Mutating a minibinder against a MerR family regulator

The target is a MerR family transcriptional regulator from Moraxella osloensis.

Target sequence: MNINEVAKLTELSPRQIRDYEKLGLLQTIQRTDSGYRVFSDTQLQRLKFIKHARDVGFSLAQIEALLALQDNKERSNAQVKALTRNHIDELSDKIHKMHCLHPADGG

Starting binder: SLMPALIAVLIIKAFRKLIKMPGMSMEEIFERMPDEVEKEIDDFYSDPKLREEGKEMMRKELEENRDEYLEIIKDALN

Co-folded model of the target and the binder:
Amino acid sequence: MNINEVAKLTELSPRQIRDYEKLGLLQTIQRTDSGYRVFSDTQLQRLKFIKHARDVGFSLAQIEALLALQDNKERSNAQVKALTRNHIDELSDKIHKMHCLHPADGG
Amino acid sequence: SLMPALIAVLIIKAFRKLIKMPGMSMEEIFERMPDEVEKEIDDFYSDPKLREEGKEMMRKELEENRDEYLEIIKDALN
Repeated sequence: MNINEVAKLTELSPRQIRDYEKLGLLQTIQRTDSGYRVFSDTQLQRLKFIKHARDVGFSLAQIEALLALQDNKERSNAQVKALTRNHIDELSDKIHKMHCLHPADGG
Repeated sequence: SLMPALIAVLIIKAFRKLIKMPGMSMEEIFERMPDEVEKEIDDFYSDPKLREEGKEMMRKELEENRDEYLEIIKDALN
């Protein structure tokens, strides 16, 4: 699977995908004889996860922490739950502030 | 595995989508969250075993924490 196919499937730009590779969020990506990236199913799933987490407002540092919990195979359900609940609270507050910023549009 | 973190993220995504829909009550939003999350689980996984495992984990999270999610939805609607 090439970068353009992955970009289409994840709704990420090729630039974003290359940036995530540079940040070490993806495992080693293989290349063709011509030098084009070849993405595995595992890397596609990581990119889909990253896209979902970014869409709901997780920072790249938070995403890196979540991926580190998975990679070490040592994790606490309490740590994942706490991070999720804090993020839901942050999203709820953010949605409320967006509503207050556009009160004339709600008319 | 990535699944617990993914399920948490997908619950947040469903929450964000549903609270933006007009005319939804707090109870209606909570009752529709499983359907929205299941769509995302089916899109993320192709393996039926992983799909069912994810759905069961999601249902357990929502049922065990029902009062917390209802309070979060209530606050978001106000």

All structures and outcomes here were predicted by computer, and none has been tested experimentally.

The first variant combined L2F and K13R. The binder's Leu2 lay against the target's Phe49 and Gln70, while Lys13 hydrogen-bonded to target His52 and touched Val56. Swapped into the starting design, the pair severely impaired predicted binding. No reliable binding position emerged, so neither mutation could be singled out.

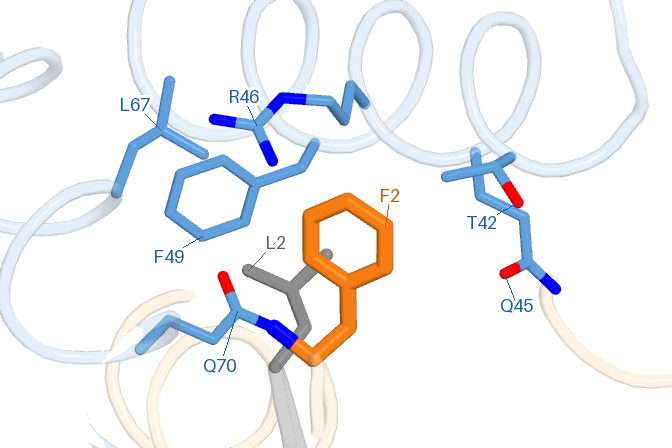
L2F near target Phe49 and Gln70, with the old side chain in gray, the new one in orange and target residues in blue. Each close-up shows one of several predicted models, with close polar atoms joined by dashes; the text goes by what most predictions agree on, which may be fewer bonds.

Next came G23P, F30M and E68F. Gly23 and Phe30 had no consistent target contact, but Glu68 formed a salt bridge with target Arg85. Introduced into the starting binder, these were a predicted setback. Phe68 settled against target Ile88 and Asp89, and the binder's Ile72 lost its contact with Ile88. Giving up a charge pair may have hurt, as may changes to the binder's own fold.

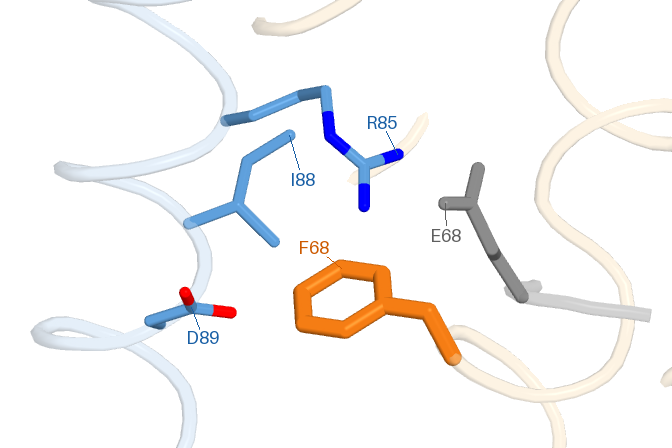
E68F with target Arg85, Ile88 and Asp89.

L6I, E64D and A76L altered a leucine resting on target Phe49, a glutamate paired with target Lys81 and an alanine grazing target Ser92. With these mutations, the complex was expected to be much less stable. It had no dependable modelled arrangement, leaving the cause unclear.

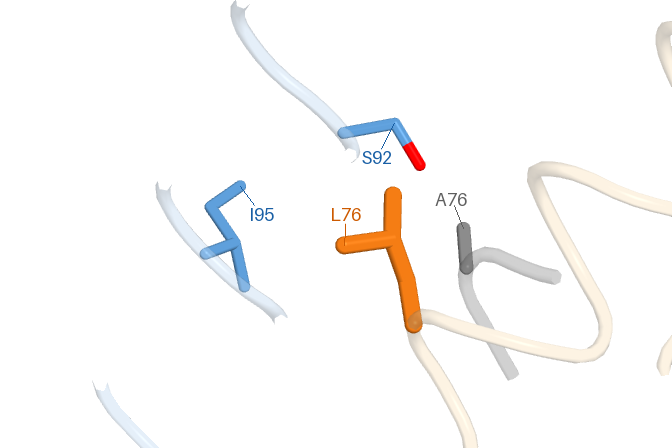
A76L with target Ser92 and Ile95.

D75M and N78T changed the binder's tail end, where Asp75 had no lasting contact and Asn78 brushed target His96. The swap weakened predicted binding. Met75 made a backbone hydrogen bond to His96, and Thr78 brushed it as before. These contacts do not explain the decline.

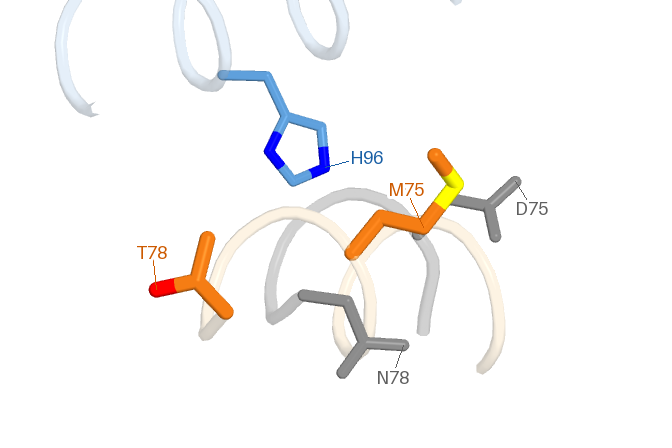
D75M and N78T beside target His96.

Another variant paired I12M with K13R. Ile12 sat among the target's Val56, Phe58, Thr84, His87, Ile88 and Leu91, next to Lys13 and its hydrogen bond to His52. This was a step backward for computed binding. The binder shifted, and although Arg13 kept the hydrogen bond and added a salt bridge to target Asp55, Met12 lost Thr84 and His87. Flexible methionine may fill this hollow less well than branched isoleucine, though arginine could share the blame.

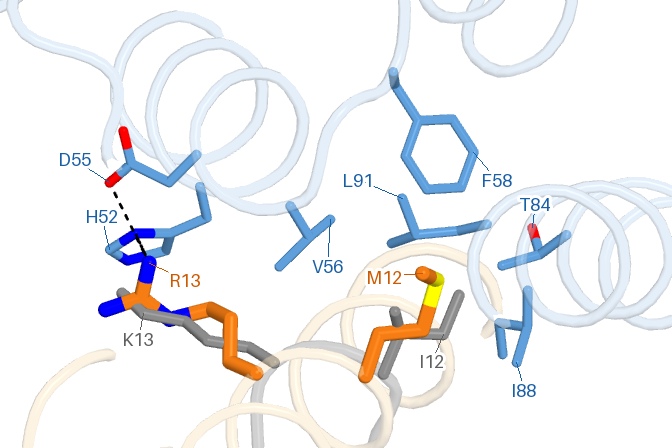
I12M and K13R with target His52, Asp55, Val56, Phe58 and Ile88.

R16L and N65D replaced two hydrogen-bonding residues: Arg16 reached the backbone of target Asp55, and Asn65 reached target Arg85. The resulting complex was predicted to be more stable, and this became the best design so far. Leu16 nestled against target Val56 and Leu91, and Asp65 formed salt bridges with Lys81 and Arg85, although Ile12 slipped off His87. Either mutation could have helped, since one put a hydrophobic side chain on a hydrophobic patch and the other set a negative charge beside positive ones.

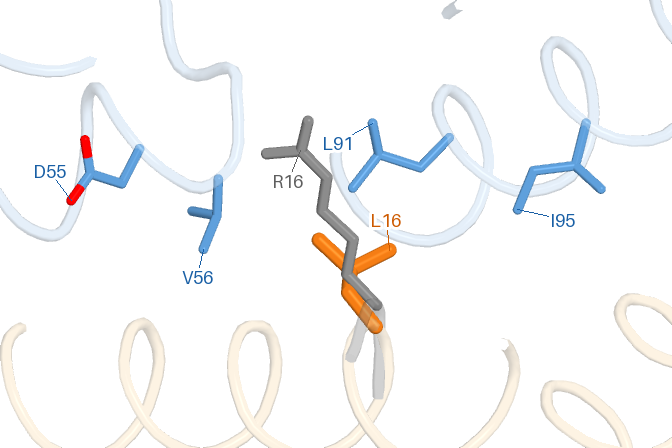
R16L with target Asp55, Val56, Leu91 and Ile95.

On that new background came A5L, F44R and E64I. Ala5 touched target Phe49 and Gln70, Phe44 lay across target Gln45, Lys48 and His52, and Glu64 no longer had a regular partner. These mutations sharply reduced predicted binding, and the binder found no convincing placement. Leucine may have crowded the space alanine occupied, or arginine may have been repelled by Lys48.

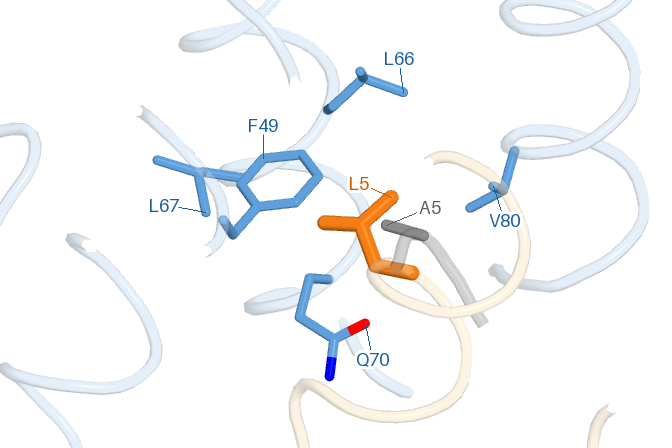
A5L with target Phe49, Leu66, Leu67, Gln70 and Val80.

E40P and E61P put prolines into the binder's second and third helices. Glu40 only skimmed target His52, while Glu61 had a salt bridge to target Lys81. The pair was a predicted improvement and was carried forward. Pro40 made no steady contact, but Pro61 met target Asn77 and Val80. The binder moved, bringing Ile7 and Ala8 onto Val80 and Leu2 onto Leu67, while giving up contacts from Pro4 and Ala5 to Gln70 and from Ala8 to Thr84. Proline often disrupts helices, so the gain may have reflected this new seating more than either side chain.

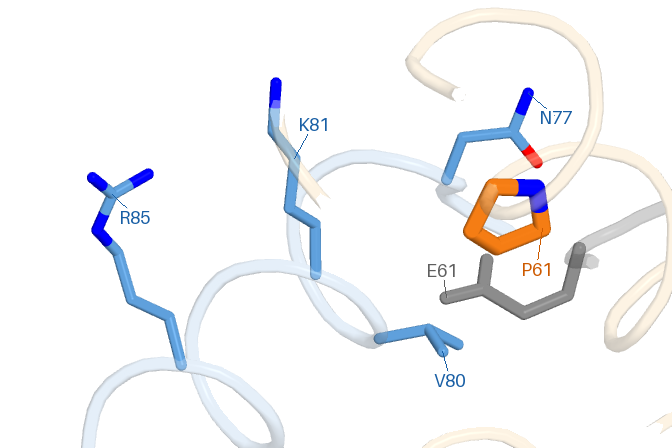
E61P with target Asn77, Val80, Lys81 and Arg85.

P4Q, E53R and Y69F followed. Pro4 now rested on target Asp71 and Gln79, Tyr69 lay on target Lys81 and Thr84, and Glu53 had no persistent contact. Compared with the best design so far, the complex was computed to be far less stable. With no trustworthy structure, the effects of losing a rigid proline, reversing a charge and removing a hydroxyl could not be separated.

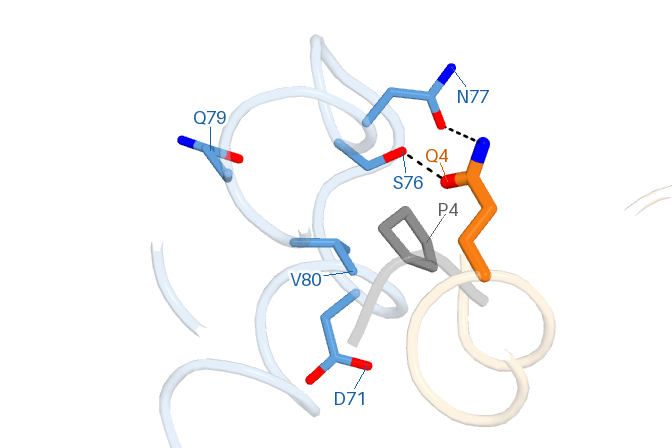
P4Q with target Asp71, Ser76, Asn77, Gln79 and Val80.

E68M and L77V changed a glutamate bridging to target Lys81 and Arg85 and a leucine touching target His99. The swap badly impaired predicted binding and left the binder's position uncertain. As with E68F, a decline accompanied loss of the acid facing this basic patch, though neither mutation was tested alone.

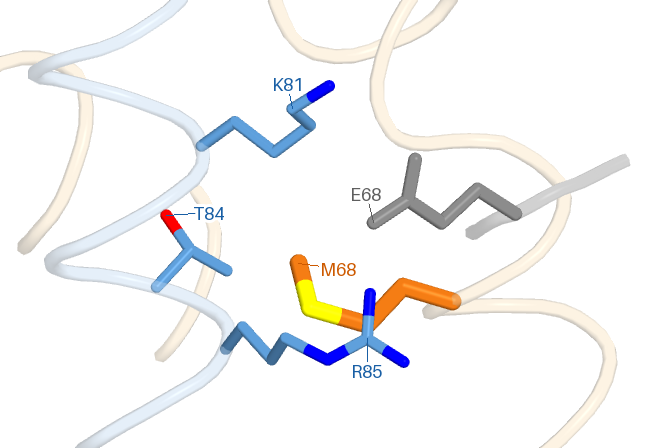
E68M, laid onto the earlier design's pose, with target Lys81, Thr84 and Arg85.

The next variant carried E64H and L77I. Glu64 only grazed target Asn77, and the binder's Leu77 leaned on target His99. This was a large predicted setback. Neither new residue held a target contact, and Leu2 left target Leu67 as Met3 reached Phe49 and Gln70. Isoleucine and valine both branch close to the backbone and favor helices less than leucine does, which might have contributed in both variants at position 77.

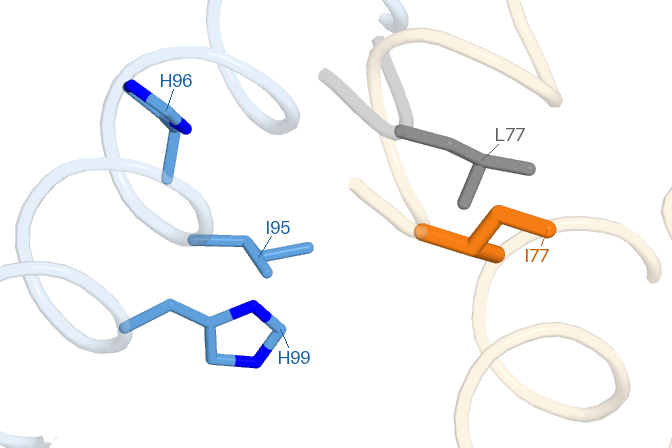
L77I with target Ile95, His96 and His99.

S1N, V9L and D75E came together. Ser1 made a backbone hydrogen bond with target Asp71, Val9 was tucked among target Phe49, His52, Ala53 and Phe58, and Asp75 still lacked a partner. The modelled complex was much less stable and had no well-defined arrangement. Valine's niche may be too tight for a larger residue, but that is an inference from the earlier structure.

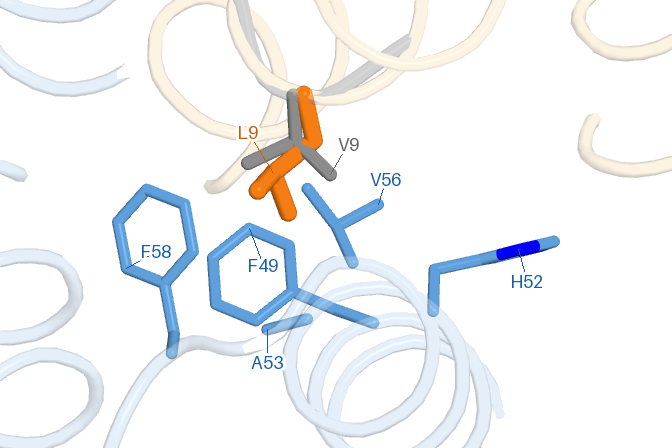
V9L with target Phe49, His52, Ala53, Val56 and Phe58.

M26N and D75N changed residues without steady target contacts, and an accompanying P61E restored glutamate where proline had touched target Asn77 and Val80. Together they boosted predicted binding, giving a new best design so far. Asn75 hydrogen-bonded to target Ser92 and Asp93 and lay against His96, with a backbone hydrogen bond there too. Glu61 paired with target Arg85, while Asn26 made no regular contact. The binder shifted again, regaining its contacts with Gln70 and Thr84 and releasing Val80 and Leu67. A neutral amide plausibly suits Asp93 better than another acid does, though the credit cannot be divided.

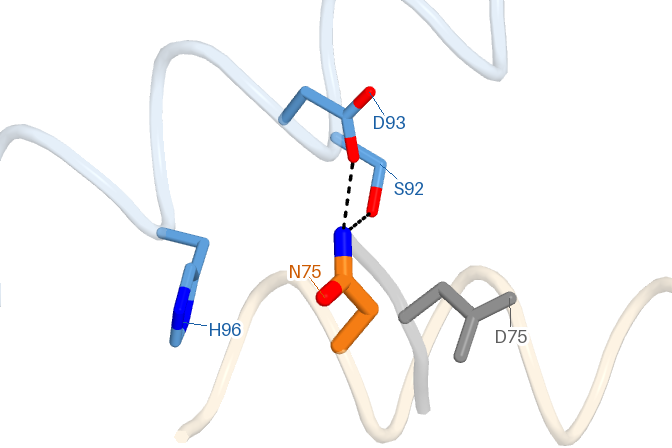
D75N with target Ser92, Asp93 and His96, the old binder laid onto the new pose.

D65N and N75D then reversed two earlier mutations. Asp65 had been paired with target Lys81 and Arg85, and Asn75 with target Ser92, Asp93 and His96. The reversal was a major loss for predicted binding. Asn65 only brushed the basic residues, Asp75 kept just the backbone bond to His96, and the binder's Phe15, Ile72 and Ala76 lost contacts with Ser92. Side chains of nearly the same size behaved very differently, suggesting that charge mattered at one or both sites.

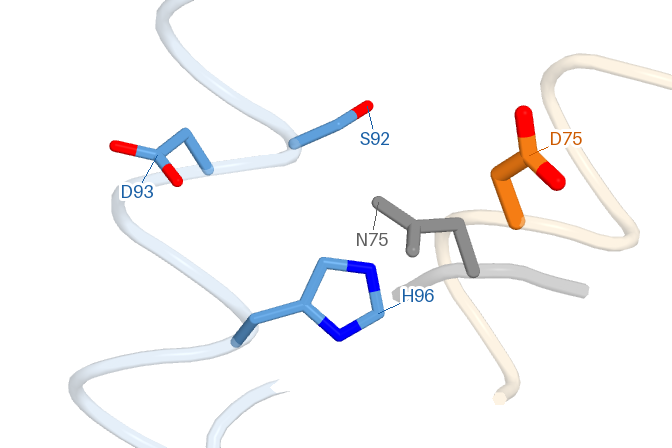
N75D with target Ser92, Asp93 and His96.

S1D, K13E and D65F were tried on the same parent. Ser1 skimmed target Gln70, Lys13 hydrogen-bonded to target His52 and now formed a salt bridge with Asp55, and Asp65 bridged to Lys81 and Arg85. The complex was expected to be far less stable. Glu13 kept the hydrogen bond but placed a negative charge close to Asp55, Phe65 merely rested on Arg85, and Asn75 lost its bonds to Ser92 and Asp93. Spoiling the charge pairing in separate parts of the interface was a likely cause.

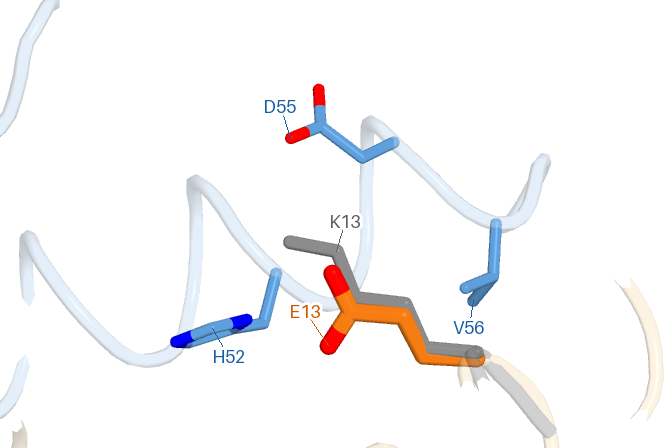
K13E with target His52, Asp55 and Val56.

M3Y and I12V changed a methionine at the fringe of target Gln70 and the isoleucine seated among target Val56, Phe58, Thr84, His87 and Ile88. The swap greatly weakened predicted binding. Tyr3 reached Phe49 and Gln70, while Pro4 and Ala5 came away from Gln70, and Val12 retained only Val56 and Ile88. The tyrosine may have disturbed the helix's seating, but valine, like methionine earlier, seemed to fill the hollow less completely than isoleucine.

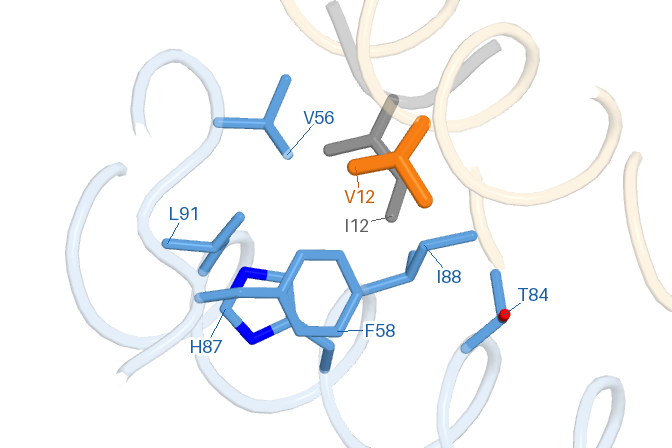
I12V with target Val56, Phe58, Thr84, His87, Ile88 and Leu91.

Another variant combined V9I, K13A and F44Y. Val9 touched target Phe49, His52 and Ala53, Lys13 held His52 and Asp55, and Phe44 lay on Gln45 and Lys48. This was a steep predicted setback. Ile9 added a contact with Phe58, and Tyr44 hydrogen-bonded to Gln45 and touched His52, but Ala13 only grazed Val56, and Pro4 and Ala5 again left Gln70. Losing lysine's polar contacts may have outweighed the additions, or the larger side chains may have nudged the binder out of place.

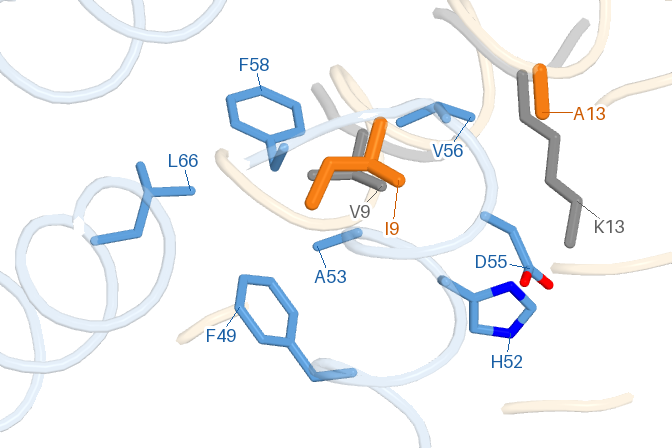
V9I and K13A with target Phe49, His52, Ala53, Asp55, Val56 and Phe58.

The best design overall carried R16L, M26N, E40P, N65D and D75N, with position 61 back at glutamate. It was predicted to bind far better than the starting design, with a confidently modelled interface.

Final binder: SLMPALIAVLIIKAFLKLIKMPGMSNEEIFERMPDEVEKPIDDFYSDPKLREEGKEMMRKELEEDRDEYLEIIKNALN

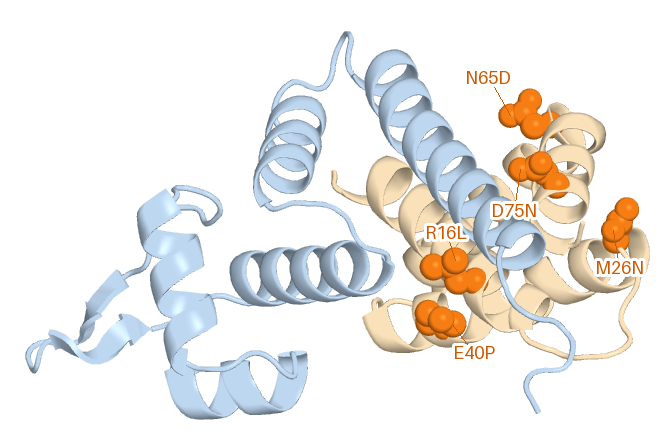
The whole final complex, with the target in pale blue, the binder in pale orange and side chains that differ from the start as orange spheres.

For this target, the predictions favor a hydrophobic face on the binder's first helix. Ala5, Leu6 and Val9 cover target Phe49, Ile12 fills the hollow between Val56, Phe58 and Ile88, and Leu16 extends onto Leu91. Beside them, Lys13 supplies a hydrogen bond to target His52 and a positive charge for Asp55, while the second helix lays Phe44 across Gln45 and Lys48. On the third helix, they favor acids at binder positions 61 and 65, facing the target's Lys81 and Arg85 patch, Tyr69 and Ile72 against Ile88, and a neutral hydrogen-bonding asparagine at 75 for Ser92, Asp93 and His96.

They disfavor enlarging the binder's Ala5 or Val9, replacing Ile12, Lys13 or Leu77, removing the acids at 64, 65 or 68, and placing negative charge near target Asp55 or Asp93. Because every variant carried several mutations, these preferences are better supported as a pattern than as rules for any single residue.